User: The target is a probable phosphoglycerate mutase from Alphaproteobacteria: MTAKIYLVRHGETEWNRDDRMQGQQDSLLTAKGRAQAKQTGRALARVGADNLPTWVSPLGRAVATSALIAEEVALGPVMLEPRVKEVGLGSWEGWTGEEIARFHGEALADIPRSAWGFYSPDGEGFELAASRVREWLGERTESAILVIAHGMIGRVFRGLLTSMTPEEAMISNVPQDAIWCFHEGHLTELAVEGLS

The starting binder is a 122-residue nanobody: EVQLVESGGGLVQPGRSLTLSCAASGFIFDDSVMGWYRQAPGKQRELVALIYGSFIAYADSVKGRFTISRDNAKNSIYLQMNSLRPEDTALYYCAKFNMRDKPTPSSPLDYWGQGTQVTVSS

Structure prediction before any mutation:
């Protein structure tokens, strides 16, 4: 893979604020989330990442983030890409971390809290999500692209595009106030504030 | 109650054009994420076009051939389909994303119409 990939997580949502797992369900961007999206667009413009072919998760929070980014930076062609949707969490979608701990905490005792979503009994899991992202990555021929997606799927991207093990990738944190740039097996994090 | 009514499907020859319409009611149209899905026989449902405010996005397979638009005065979205191919044959659904209020797990993310059939055949 020789393409440079700019990965952006959607801005904060109501369910992020409320510690509710979203998966493939949706909630609205907060005021903070809308500001994050605009700041990300300005950061992309400042680093010269404009006019890029863009793949957007079809989930509403990613679509809304993309629309706000587009107000601040020119995008190239914009494509909807279901293979970059958030990791499916099945029956855990809509539950808080506290509710999951209450009903499933014993089974999760040896699993770091940040990785719990990958272990939903009826969810997609890391390997199925990695399979669909790997398929999509294999189709890329562009020199640089923008992907607007989600936190857990961003960790899957990191596991596929760097030397991280799946276990290491699953506990990674994908920021909502920075841009992840993958190039030639390395990740560079570009903060949206402090860039000039 | 959310209602989505598709129309405009039909049988057409390859290379021709069709316009699909979707009349919507039962929700605040201007703030809604709406789109068009299609499902060919024996295949998974595929999102082909999406509109939110002035922002528009397309599946790679239809970009350059299909155009989504909306008319807020008529609470309607449209799909202009040009240069139709046999692989565009499908039941086309208008859809609205459920962006709010997930107090319990299991609800589908989208609301769907009954669909309108598009058949592209020589």
């Amino acid at each position: 893979m020789t393409a440079k990939i700019y990965l952006v997580r959607h801005g904060e949502t109501e369910w992020n604020r409320d510690d509710r797992m979203q998966g493939q369900q949706d909630s609205l961007l907060t005021a903070k989330g809308r500001a994050q999206a605009k700041q990300t667009g300005r950061a992309l413009a400042r680093v010269g990442a404009d006019n890029l072919p863009t793949w957007v998760s079809p989930l509403g929070r990613a679509v809304a983030t993309s629309a706000l980014i587009a107000e601040e930076v020119a995008l190239g062609p914009v494509m909807l890409e279901p293979r970059v949707k958030e990791v499916g969490l099945g029956s855990w979608e809509g539950w808080t971390g506290e509710e999951i701990a209450r009903f499933h905490g014993e089974a999760l005792a040896d699993i770091p809290r940040s990785a719990w979503g990958f272990y939903s009994p009826d969810g997609e899991g890391f390997e199925l999500a990695a399979s669909r992202v790997r398929e999509w990555l294999g189709e890329r021929t562009e020199s640089a692209i923008l992907v607007i997606a989600h936190g857990m799927i961003g960790r899957v991207f990191r596991g596929l595009l760097t030397s991280m093990t799946p276990e290491e990738a699953m506990i990674s944190n994908v920021p909502q106030d920075a841009i992840w740039c993958f190039h030639e097996g390395h990740l560079t994090e570009l903060a949206v504030e402090g860039l000039s | 109650e959310v209602q989505l009514v598709e129309s405009g499907g039909g049988l057409v020859q390859p290379g021709r054009s069709l316009t699909l319409s979707c009349a919507a009611s039962g929700f605040i149209f201007d703030d809604s994420v709406m789109g068009w899905y299609r499902q060919a026989p024996g295949k998974q449902r595929e999102l082909v076009a999406l509109i939110y405010g002035s922002f528009i996005a397309y599946a790679d397979s239809v970009k350059g051939r299909f155009t989504i638009s909306r008319d807020n005065a008529k609470n309607s979205i449209y799909l202009q389909m040009n240069s139709l191919r046999p692989e565009d044959t499908a039941l086309y659904y208008c859809a609205k994303f459920n962006m709010r209020d997930k107090p319990t797990p299991s609800s589908p993310l989208d609301y769907w119409g009954q669909g309108t059939q598009v058949t592209v055949s020589s």

How does it sit on the target?

Expert: All structures and binding effects here are computed predictions, not experimental findings. Numbering runs sequentially along each chain, without an antibody scheme.

The binder's CDR2 covers a largely nonpolar patch. Its Phe55 and Tyr52 lie against the target helix bearing Val63 and Ala67, while its Leu50 and Ala57 join framework Leu47 around target Leu80, on a strand. In CDR3, Phe97 meets target Pro58, and Met99 and Leu109 reach the target loop spanning Gln25 to Leu28. This design is our reference until a better one replaces it.

User: Is Phe55Ala a favourable change for binding?

Expert: No, it is predicted to be highly unfavourable. The Phe55 ring rests against target Val63, Ser66, Ala67 and Val78, and with alanine the binder has no reliable placement. A methyl group probably leaves too much of that patch uncovered.

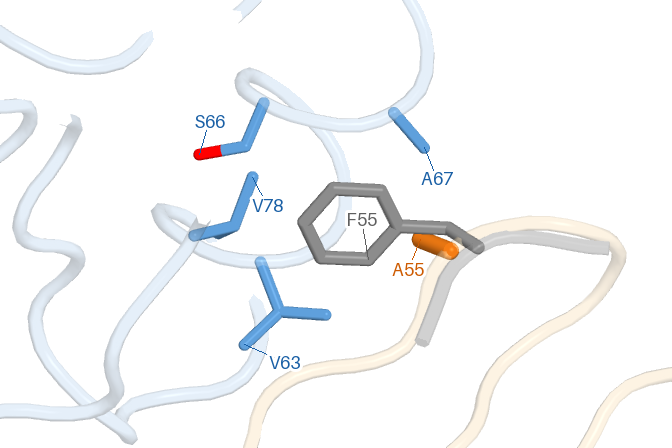
Phe55Ala is overlaid on the reference pose, with the old side chain gray, the new one orange, and target Val63, Ser66, Ala67 and Val78 blue. Dashes in these pictures mark polar contacts in a single prediction; the text counts only contacts that most of the models share.

User: Do Tyr58Glu, Met99Asn and Arg100Tyr together sacrifice binding strength?

Expert: Yes, predicted strength is sacrificed. Glu58 keeps the backbone hydrogen bond to target Leu80 and adds one to Val78. However, Met99 covers target Asp26, Leu28 and Gly60, whereas Asn99 only grazes Leu28, and Tyr100 loses the arginine's faint contacts. Thinner packing on this loop may be the cost, though no change is tested alone.

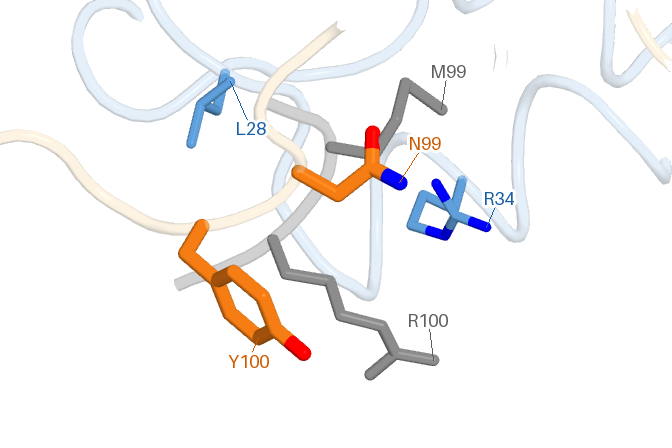
Met99Asn and Arg100Tyr are shown with target Leu28 and Arg34.

User: Does Leu109Ile improve affinity?

Expert: No, predicted affinity drops sharply. Leu109 leans on target Gln25, and the isoleucine variant finds no convincing bound position. Branching nearer the backbone may disturb CDR3, but the contact alone does not explain so large a loss.

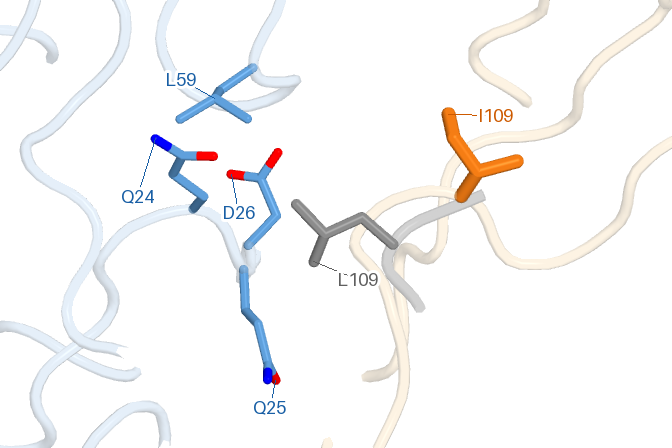
Leu109Ile is overlaid on the reference pose near target Gln24, Gln25, Asp26 and Leu59.

User: Is the Phe97Tyr variant an improvement over the reference?

Expert: Yes, it is a predicted improvement and becomes the reference. The ring moves from target Pro58 to Gly60 as the pose shifts, and binder Met99 gains contact with target Leu68. Tyrosine keeps the ring and adds a hydroxyl, which may suit the exposed backbone where a loop enters a helix.

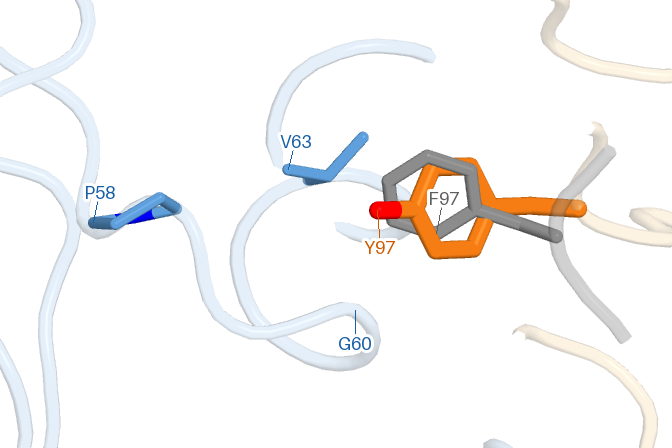
Phe97Tyr is shown with target Pro58, Gly60 and Val63.

User: Will Ser32Asp let the binder engage more strongly?

Expert: No, it is expected to engage much less strongly. Ser32, in CDR1, has no stable contact with the target, yet with aspartate this design cannot be placed reliably. The contacts do not explain why.

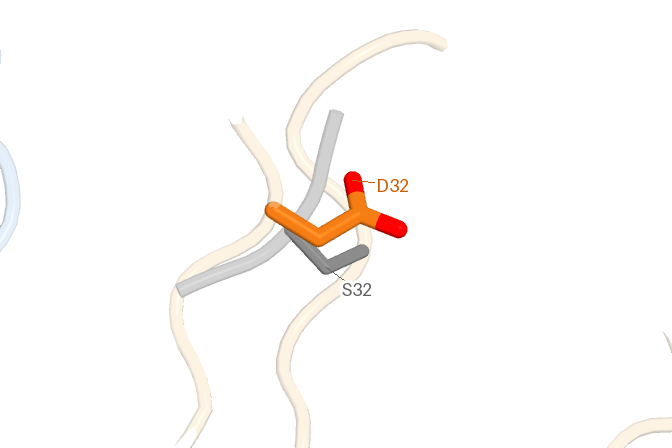
Ser32Asp is shown with no target residue close enough to draw.

User: Is Phe55Tyr favourable for binding?

Expert: No, the prediction is strongly unfavourable. In the reference, Phe55 touches target Ser66, Ala67, Ala70 and Val78, while the tyrosine variant has no dependable pose. This mostly nonpolar site may lack room or a partner for the hydroxyl.

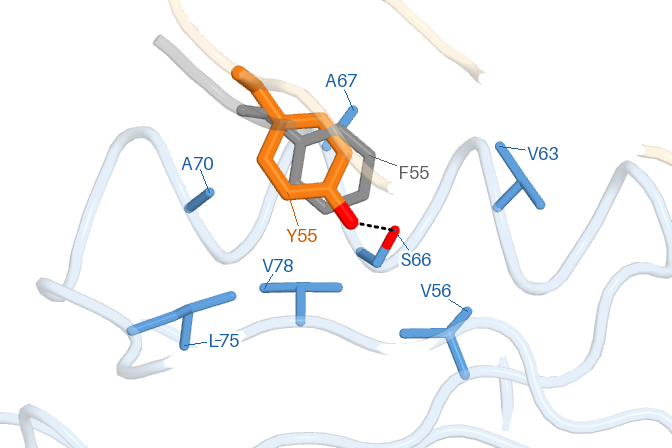
Phe55Tyr is shown among target Val56, Val63, Ser66, Ala67, Ala70, Leu75 and Val78.

User: Does Tyr52Asn sacrifice binding strength?

Expert: Yes, much of the computed strength is lost. Tyr52 lies against target Ala67, which asparagine hardly reaches. Binder Asn98 and Pro108 gain contacts along target Asp26 to Leu28, but binder Tyr58 loses a backbone hydrogen bond to target Val78. A broad ring probably covers the helix's small side chains better than a short amide.

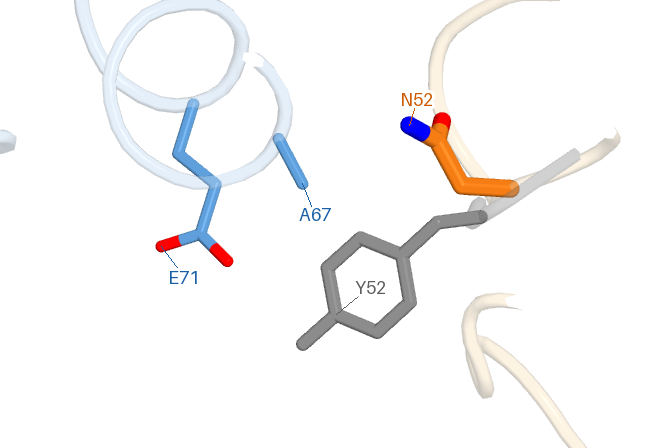
Tyr52Asn is shown beside target Ala67 and Glu71.

User: Does Met99Tyr raise affinity?

Expert: No, modelled affinity is about steady, so the reference keeps methionine. The pose shifts, and position 99 trades target Ala64 and Leu68 for Asp26, Ser27, Leu28 and Gly60. CDR2 gains some contacts, including Phe55 with target Val63, and loses others, including the Tyr58 backbone bond to target Val78. These exchanges may roughly cancel.

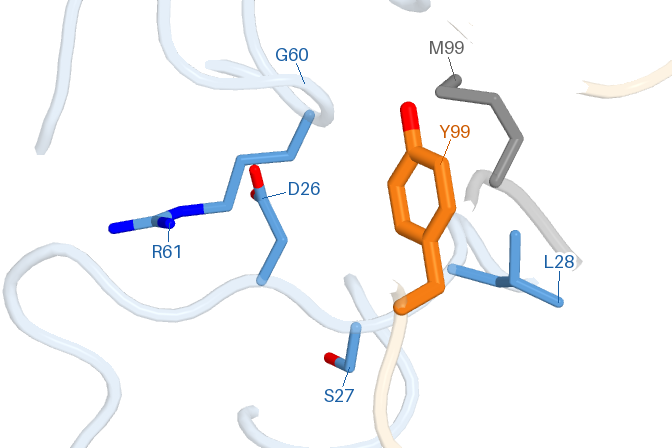
Met99Tyr is shown with target Asp26, Ser27, Leu28, Gly60 and Arg61.

User: Is the Asp101Arg variant an improvement over the reference?

Expert: Yes, it is a large predicted improvement, carried forward with Phe97Tyr. Asp101, in CDR3, makes no lasting target contact. Arginine forms a salt bridge with target Glu14, makes a backbone hydrogen bond to Trp15 and rests on Leu28. The pose shifts, with the same CDR2 exchanges as in the previous trial. A long, positive side chain plausibly suits this acidic neighbourhood better than a short, negative one.

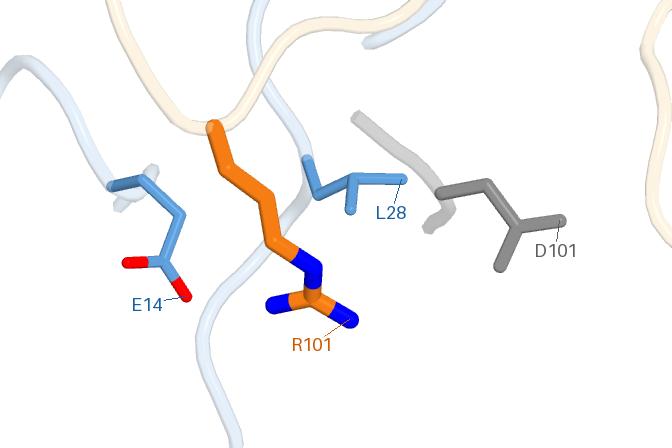
Asp101Arg is shown with target Glu14 and Leu28.

User: Is Met99His a favourable change?

Expert: No, it is computed to be very unfavourable. Met99 now spans target Asp26, Leu28 and Gly60, while histidine retains only Leu28. Binder Asp60 also loses contact with target Met79. Since tyrosine is tolerated in the earlier reference, the difficulty may be histidine's polarity or reach more than its ring.

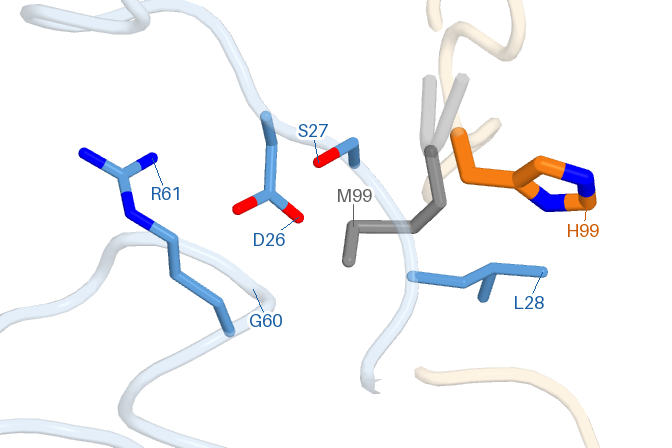
Met99His is shown with target Asp26, Ser27, Leu28, Gly60 and Arg61.

User: Do Leu50Met, Phe55Asn and Pro103His together cost binding strength?

Expert: Yes, predicted strength falls steeply, and no trustworthy pose remains. In the reference, Leu50 touches target Pro58 and Leu80, Phe55 sits between the target's helix and Val78, and Pro103 meets target Trp15, Arg20 and Gly94. Losing the phenyl ring is a plausible cause, but this trial cannot separate the changes.

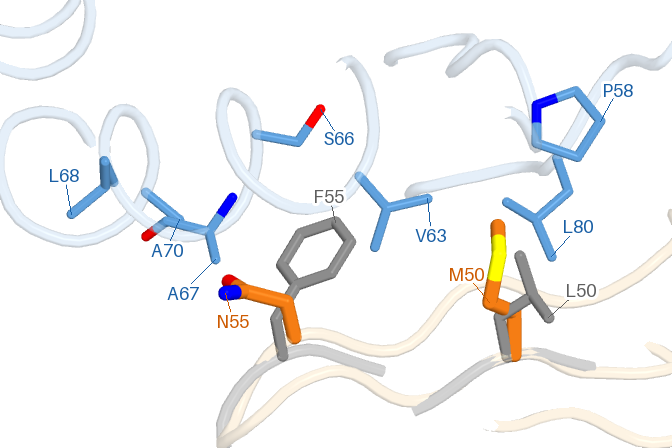
Phe55Asn and Leu50Met are overlaid on the reference pose near target Pro58, Val63, Ser66, Ala67 and Leu80.

User: Do Tyr52Gln, Tyr58Met and Lys102Phe improve affinity?

Expert: No, expected affinity drops greatly. Gln52 keeps the tyrosine's contact with target Ala64 but loses Ala67, and binder Val33 parts from target Val63. Met58 preserves the backbone bond to target Leu80, and Phe102, like the lysine, merely brushes target Trp15. Poorer coverage of the helix would fit Tyr52Asn, although the other changes may contribute.

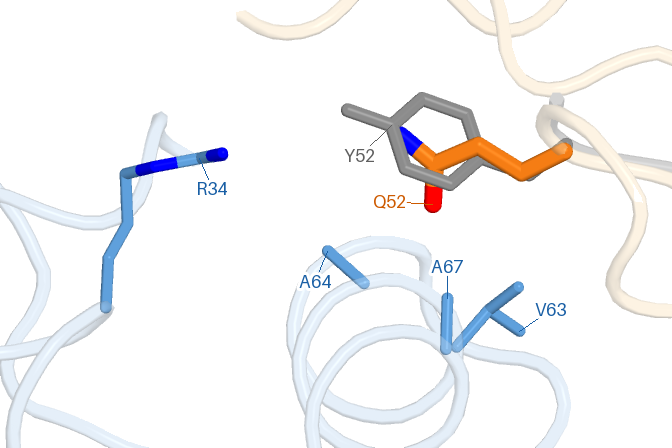
Tyr52Gln is shown with target Arg34, Val63, Ala64 and Ala67.

User: Is the Phe55Thr variant better than the reference?

Expert: No, it is predicted to be a big step backward. Phe55 contacts target Val63, Ser66, Ala67, Ala70 and Val78, whereas threonine leaves the binder's placement uncertain. Small and partly polar, it probably cannot span that surface.

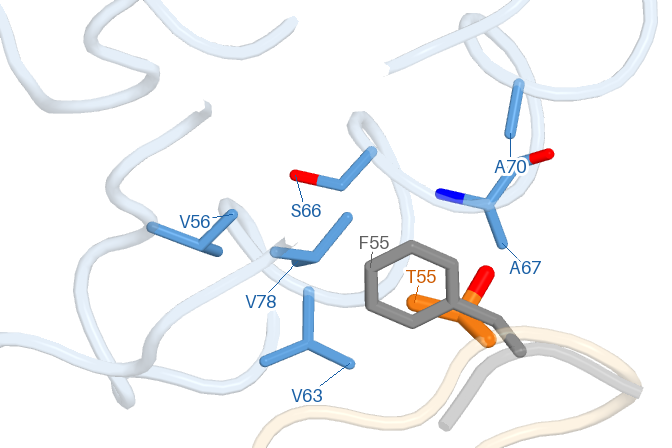
Phe55Thr is overlaid on the reference pose among target Val56, Val63, Ser66, Ala67, Ala70 and Val78.

User: Will Ala57Met let the binder engage more strongly?

Expert: No, modelled engagement is far weaker. Ala57 sits against target Leu80, but the variant adopts a different pose, with methionine on target Ser66, Ala67 and Val78. Binder Phe55 occupies that surface in the reference, which suggests the longer side chain does not fit the original arrangement.

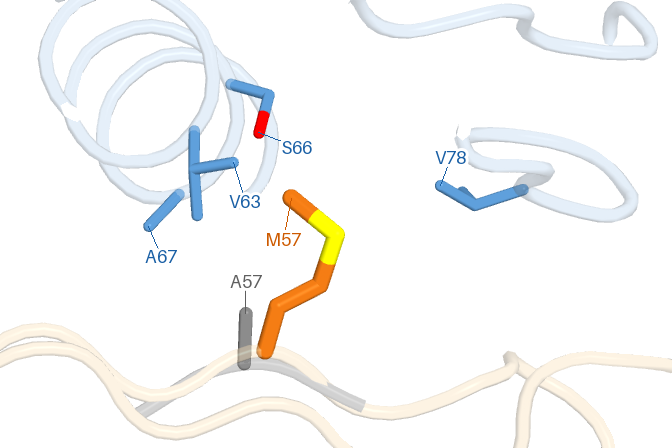
Ala57Met is shown with target Val63, Ser66, Ala67 and Val78.

User: Is combining Leu50Ile, Phe55Tyr and Asn98Pro favourable?

Expert: No, it is predicted to be highly unfavourable, with no credible bound arrangement. In the reference, Leu50 and Phe55 cover the nonpolar patch, while Asn98 only skims target Asp26. Phe55Tyr alone does badly in an earlier trial and may suffice here, so the other changes cannot be judged.

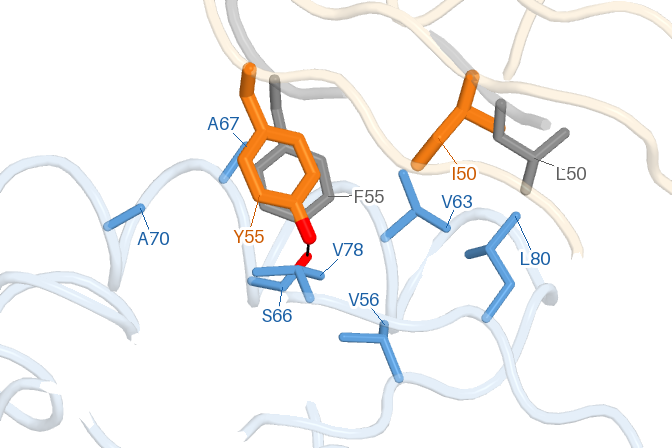
Phe55Tyr and Leu50Ile are shown with target Val56, Val63, Ser66, Ala67, Ala70, Val78 and Leu80.

User: Do Ser32Asp, Thr104Gly and Ser106Gly together sacrifice binding strength?

Expert: No, predicted strength improves, and all three are carried forward. None of these positions holds a steady target contact before or after, so contacts do not explain the gain. The glycines might let CDR3 settle more easily, but no single change earns the credit. Ser32Asp alone fares much worse in an earlier reference, so its effect seems to depend on context.

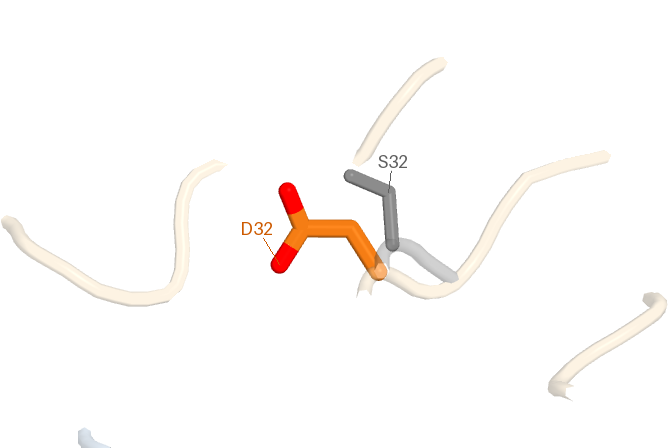
Ser32Asp is shown without any target residue in drawing range.

User: Which design is best overall, and what does this target want from a binder?

Expert: The best carries Ser32Asp, Phe97Tyr, Asp101Arg, Thr104Gly and Ser106Gly. Its interface is modelled with confidence, and it is predicted to bind far better than the start: EVQLVESGGGLVQPGRSLTLSCAASGFIFDDDVMGWYRQAPGKQRELVALIYGSFIAYADSVKGRFTISRDNAKNSIYLQMNSLRPEDTALYYCAKYNMRRKPGPGSPLDYWGQGTQVTVSS

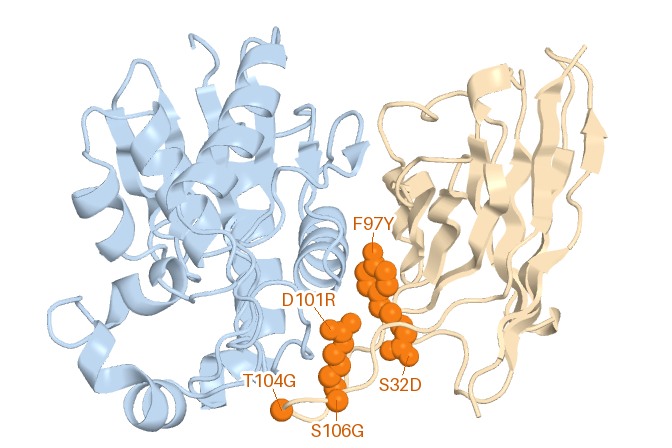
The whole complex shows the target in pale blue and the binder in pale orange, with side chains that differ from the start as orange spheres.

The predictions favour a close, nonpolar fit from CDR2: phenylalanine at 55 between the target's helix and Val78, tyrosine at 52 over target Ala64 and Ala67, and a small residue at 57 beside target Leu80. Binder Leu47 and Leu50 complete that patch, though neither is tested alone, and position 58 bonds through its backbone.

In CDR3, they favour tyrosine at 97, which in the best design hydrogen-bonds to the backbone of target Pro58, and methionine, or perhaps tyrosine, at 99 across target Asp26, Leu28 and Gly60. They strongly prefer arginine to aspartate at 101, although in the best design it lies against target Gln25 without the Glu14 salt bridge, so that bridge may not be the whole reason.

They argue against small or polar replacements for binder Phe55, even an added hydroxyl, and against amides at 52, bulk at 57, histidine at 99 and isoleucine at 109.